# A minibinder for the glutaredoxin domain of thioredoxin reductase 3

The target is the glutaredoxin domain of human thioredoxin reductase 3.

Target sequence: RRHLVGLIERSRVVIFSKSYCPHSTRVKELFSSLGVECNVLELDQVDDGARVQEVLSEITNQKTVPNIFVNKVHVGGCDQTFQAYQSGLLQKLLQEDLAYD

Starting binder sequence: SDEELSEEEREELMERVRRLMREAIHAVEVEGDEEKALAIFREIKKKVSLDFMLKAQAELRLMVAGMPRGLRVMELFAEVYMAKAQ

Every structure and binding outcome here comes from prediction, and none has been measured.

## Helices 3 and 4 of the binder

Trial 1 makes the mutation D51E in helix 3. According to the prediction, this variant binds the target better than the starting design. The start cannot be placed reliably on the target, whereas E51 rests against target V5 and I59. Glutamate keeps the charge and adds a methylene group, which may help it reach these nonpolar side chains. D51E is carried forward.

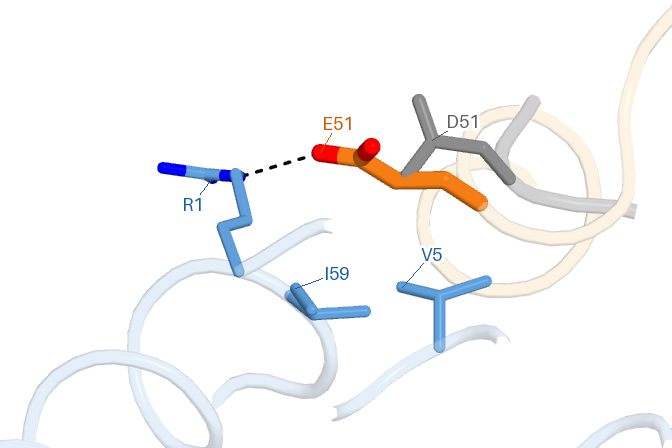
D51E beside target R1, V5 and I59, with the old side chain in gray, the new one in orange and target residues in blue. The close-ups each come from a single predicted structure, whose polar contacts are dashed; the text follows the consensus of the predictions, so the two can differ.

In trial 2, M82A in helix 4 is predicted to improve binding. Methionine touches target L93 and E96, while alanine keeps only L93, and binder A78 loses contact with target V73. These losses do not explain the gain, though a smaller side chain may let the helix settle more comfortably. M82A is kept alongside D51E.

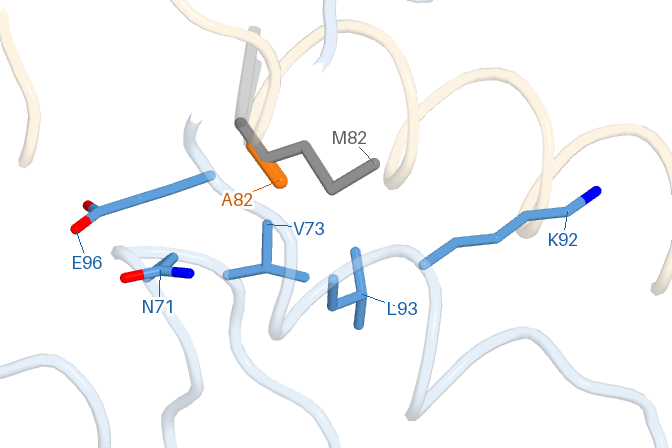
M82A with target V73, L93 and E96.

Trial 3 introduces L50K in helix 3. Computationally, this binder fares far worse than the best design so far. Leucine lies among target V5, I8, E9 and K72, but with lysine there is no dependable model of the complex. A positive charge is probably costly beside nonpolar residues and the target's own lysine. L50 stays.

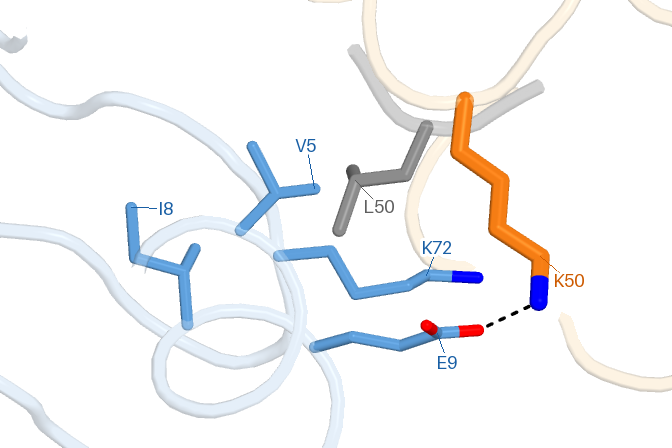
L50K with target V5, I8, E9 and K72.

## Around helix 4 and the binder's tail

Trial 4 places K84R in the tail, and the variant is predicted to bind much like the best design so far. Lysine only grazes target E96 and L98, while arginine lies against target K72, bringing like charges together. Among other shifts, binder K45 gains a salt bridge to target D101, and binder Y81 leaves target K72 and V73. Gains and losses may cancel, and the mutation is not kept.

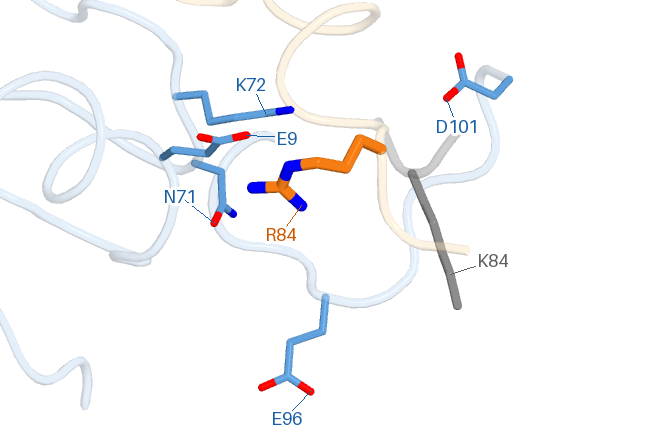
K84R with target K72, E96 and D101.

In trial 5, L38K in helix 2 and Y81M in helix 4 together greatly improve predicted binding. Position 38 makes no lasting contact with the target before or after. Y81 touches target K72 and V73, whereas M81 touches V73 alone. Binder E51 gains contact with target I59 and binder A78 with target V73, while binder L50 loses target I8. Flexible methionine may fit beside the valine better than a bulky ring does, but neither mutation is tested alone, so neither can take the credit. Both are carried forward.

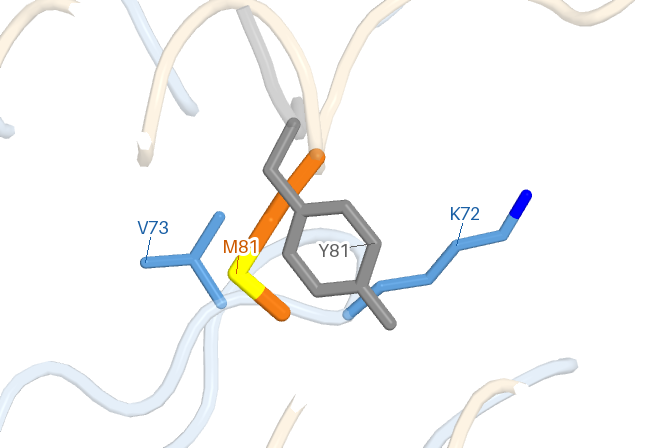
Y81M with target K72 and V73.

Trial 6 pairs A85R with Q86V in the tail, and computed binding is comparable to that of the best design so far. Position 85 trades a glancing contact with target D101 for one with Y100. V86 rests on both of these residues, which glutamine only brushes. New salt bridges join binder E3, R42 and K84 to target R2, D101 and E96, respectively, but such pairs may be worth little when exposed to water. Neither mutation is kept.

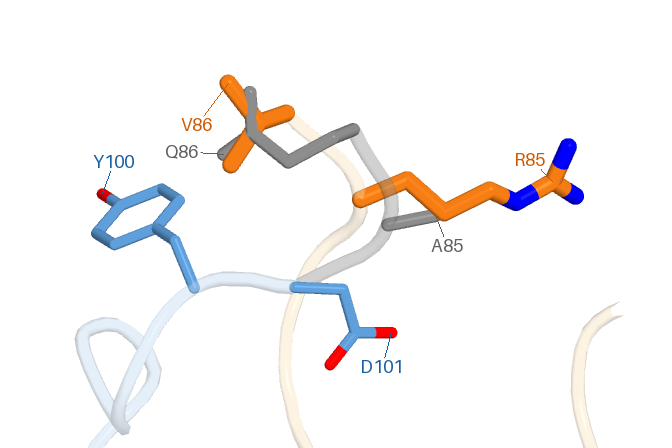
A85R and Q86V with target Y100 and D101.

Trial 7 tests K84P, and the prediction shows essentially no difference from the best design so far. Proline sits against target E96, replacing lysine's faint contacts along the target's C-terminal loop. Binder A83 gains target L98, while binder E75 loses target L89. The lysine side chain appears dispensable, but proline offers no advantage and is not adopted.

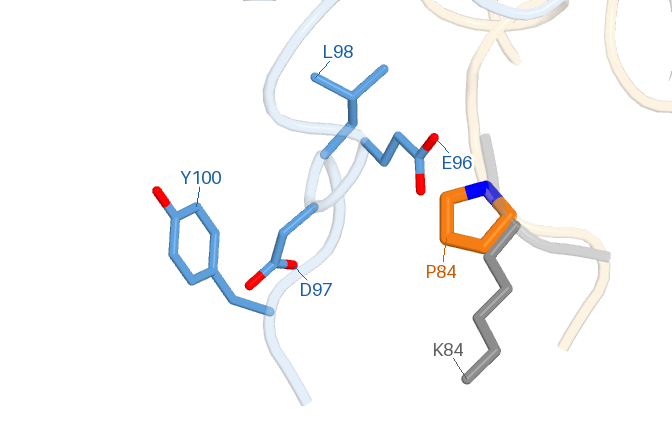
K84P with target E96, D97, L98 and Y100.

In trial 8, E75Y in helix 4 and Q86L in the tail leave predicted binding about the same. Tyrosine keeps glutamate's contact with target L89 and adds a hydrogen bond to target S87. L86 lies against target Y100, with a backbone hydrogen bond, where glutamine makes only light contact. Target D101 gains a salt bridge with binder K38 but also a like-charged neighbor in binder E79. The added contacts bring no clear benefit, and both mutations are dropped.

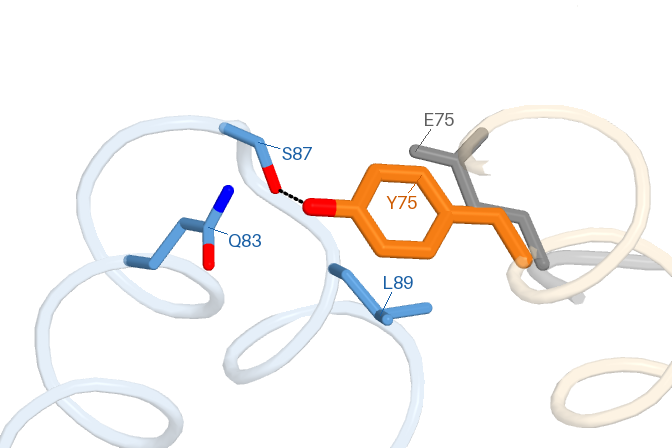
E75Y with target Q83, S87 and L89.

## The helical faces opposite target I59, T60 and V73

Trial 9 applies E51D, restoring the starting residue. Computationally, this binder is slightly less favorable than the best design so far. Aspartate retains glutamate's salt bridge to target R1 and its contact with V5, but no longer reaches I59. Binder L54 and K55 also lose target I8 and I59, respectively. As in trial 1, the longer side chain seems to fit better at equal charge. E51 stays.

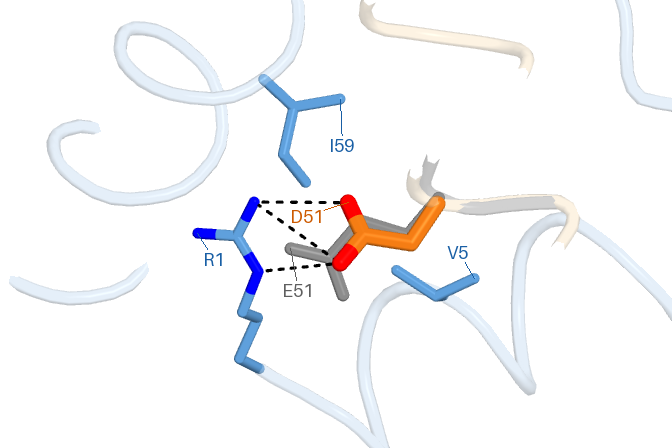
E51D with target R1, V5 and I59.

Trial 10 makes A78L in helix 4, and the variant is predicted to bind worse than the best design so far. Both side chains touch target V73, but with leucine, binder R61 loses a hydrogen bond to target H74 and binder E51 loses its salt bridge to target R1. The extra bulk may shift the binder enough to disturb helix 3. A78 is retained.

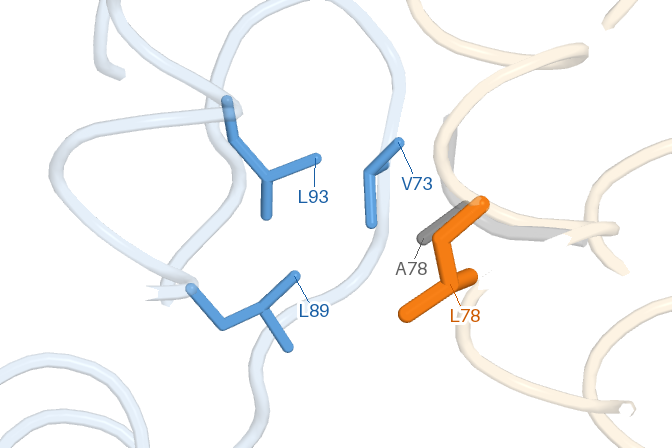
A78L with target V73, L89 and L93.

In trial 11, A58T in helix 3 has no appreciable effect on predicted binding. Alanine touches target T60. Threonine keeps that contact, reaches target N61 and forms a hydrogen bond to the backbone of target I59. The bond may only repay the cost of taking the hydroxyl group out of water. The mutation is not kept.

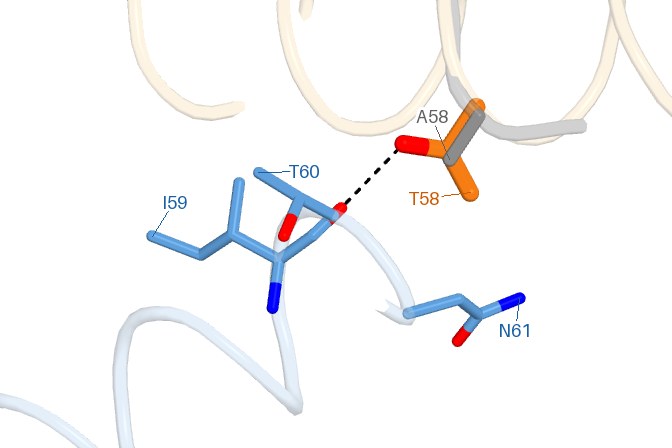
A58T with target I59, T60 and N61.

Trial 12 puts A58M at the same site, and modelled binding compares unfavorably with the best design so far. Methionine also touches target T60 and N61, but binder E51 no longer lies against target R1 and I59, and binder L54 leaves target I8. Taken with threonine, this suggests room for a small side chain, while a long one displaces the helix. A58 stays.

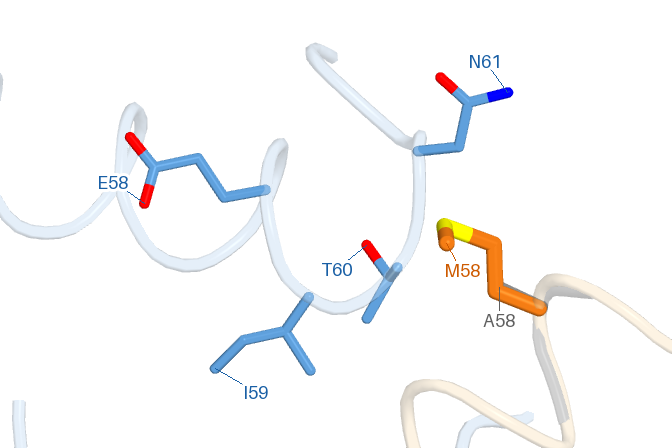
A58M with target E58, I59, T60 and N61.

## Helix 3 and the surrounding contacts

Trial 13 introduces A85Y in the tail. According to the prediction, it binds about as well as the best design so far. Alanine just brushes target D101, whereas tyrosine rests on target D97 and A99. Nearby binder residues gain contacts with the same loop, but binder E51 loses its salt bridge to target R1. More contact at the tail again seems to count for little, and A85 is retained.

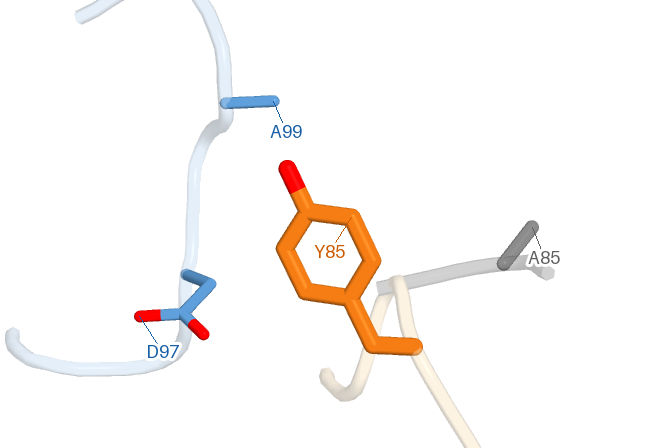
A85Y with target D97 and A99, the old binder laid onto the new pose.

In trial 14, L50Q is predicted to weaken binding. Glutamine keeps leucine's contacts with target V5, E9 and K72 and even adds a hydrogen bond to the backbone of K72, so the contacts alone do not explain the decline. Together with L50K, it suggests that this site prefers a nonpolar side chain, with polarity costly and positive charge much more so. L50 stays.

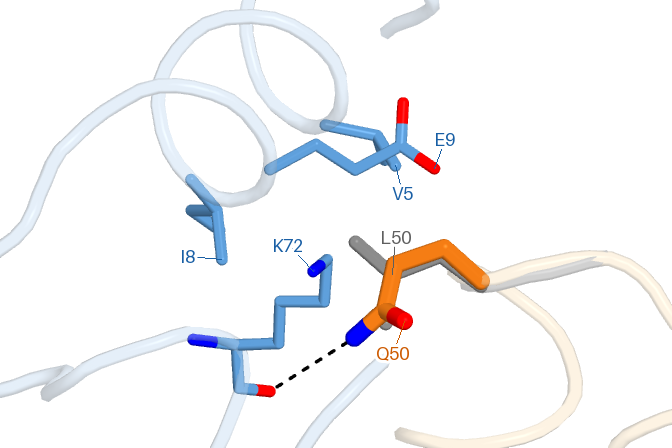
L50Q with target V5, I8, E9 and K72.

Trial 15 tests K55Y in helix 3, and computed binding falls slightly below that of the best design so far. Tyrosine preserves the contact with target I59 and removes a positive charge near target R1. However, binder E51 loses its salt bridge to target R1 and its contact with I59. The ring may crowd this neighbor one helical turn away, outweighing any relief of repulsion. K55 is retained.

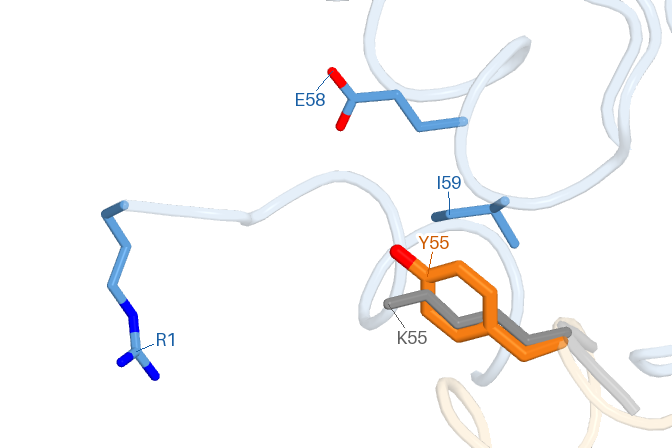
K55Y with target R1, E58 and I59.

Trial 16 combines R42S in helix 2 with M81Q in helix 4, and the variant is predicted to bind worse than the best design so far. Serine gives up arginine's contact with target D101. Glutamine, like methionine, touches target V73, and it adds a hydrogen bond to the backbone of target K72. Binder E75 and E79 lose target L89 and K92, respectively. Either the shorter side chain or the polar group beside a valine could be responsible, and neither mutation is kept.

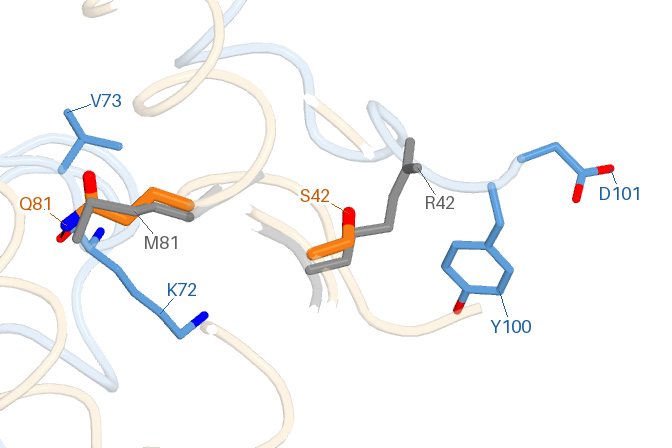
R42S and M81Q with target K72, V73, Y100 and D101.

In trial 17, L54F in helix 3 weakens predicted binding. Leucine nestles among target I8, I59 and F69. Phenylalanine keeps these partners and extends to target K72 and H74, while binder E51 loses its salt bridge to target R1. The rigid ring is probably too large to sit in this nonpolar patch without moving the helix. L54 stays.

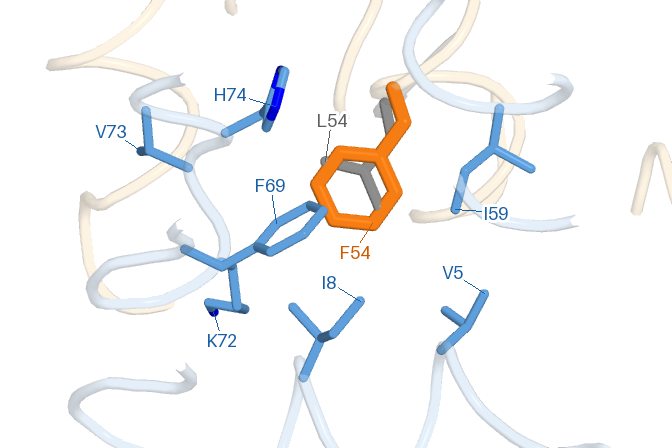
L54F with target I8, I59, F69, K72 and H74.

Trial 18 joins E4G, in the binder's N-terminal loop, with K84P. Computationally, this binder compares unfavorably with the best design so far. Position 4 has no persistent target contact in either form, and proline merely skims target E96, part of the loop that lysine brushes. Because K84P alone is neutral in trial 7, the loss probably comes from E4G or from the combination, though the contacts do not show how. Neither is kept.

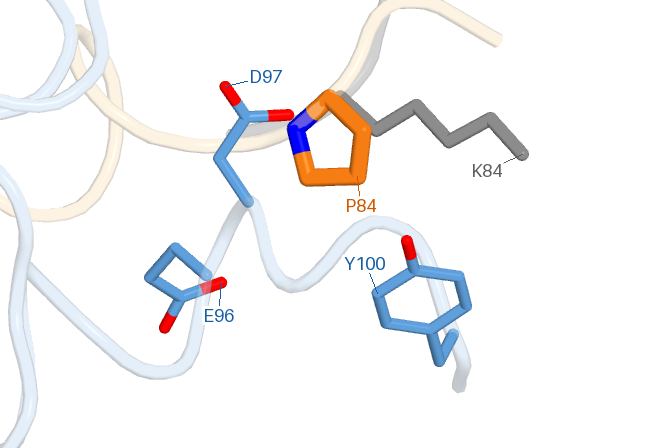
K84P with target E96, D97 and Y100.

## The interface as a whole

The best design overall is that of trial 5, which carries L38K, D51E, Y81M and M82A and is predicted to bind far better than the start.

Final binder sequence: SDEELSEEEREELMERVRRLMREAIHAVEVEGDEEKAKAIFREIKKKVSLEFMLKAQAELRLMVAGMPRGLRVMELFAEVMAAKAQ

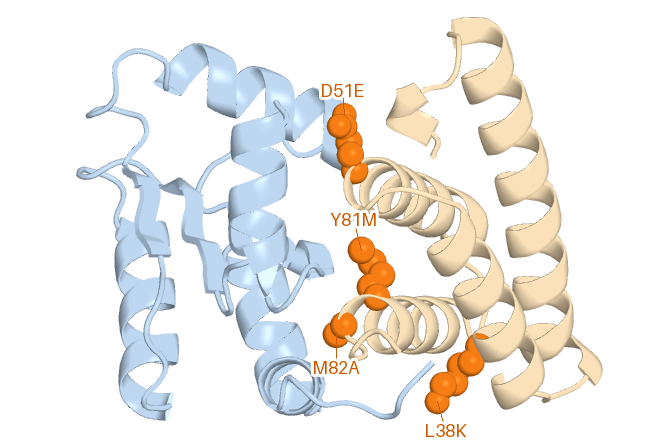
The final complex, with the target in pale blue, the binder in pale orange and side chains that differ from the start as orange spheres.

The predictions favor an interface carried by binder helices 3 and 4. On helix 3, they favor leucine at 50 against target V5, E9 and K72, and leucine at 54 against target I8, I59 and F69. Glutamate at 51 pairs with target R1 while reaching V5 and I59, and a small residue at 58 suits target T60. Binder Q57 and R61 form hydrogen bonds to target H74, although no trial varies them.

On helix 4, the predictions favor alanine at 78 and 82. Methionine at 81 lies against target V73, with support only from paired mutations. Binder E75 touches target L89, and binder E79 forms a salt bridge with target K92.

The predictions disfavor a polar or positively charged residue at binder position 50 and bulky replacements at 54, 58 and 78. Aspartate at 51 and tyrosine at 55 carry milder penalties. Added hydrogen bonds and extra contacts with the target's C-terminal loop bring no clear gain, so the models favor attention to side-chain size and nonpolar fit along the two helices.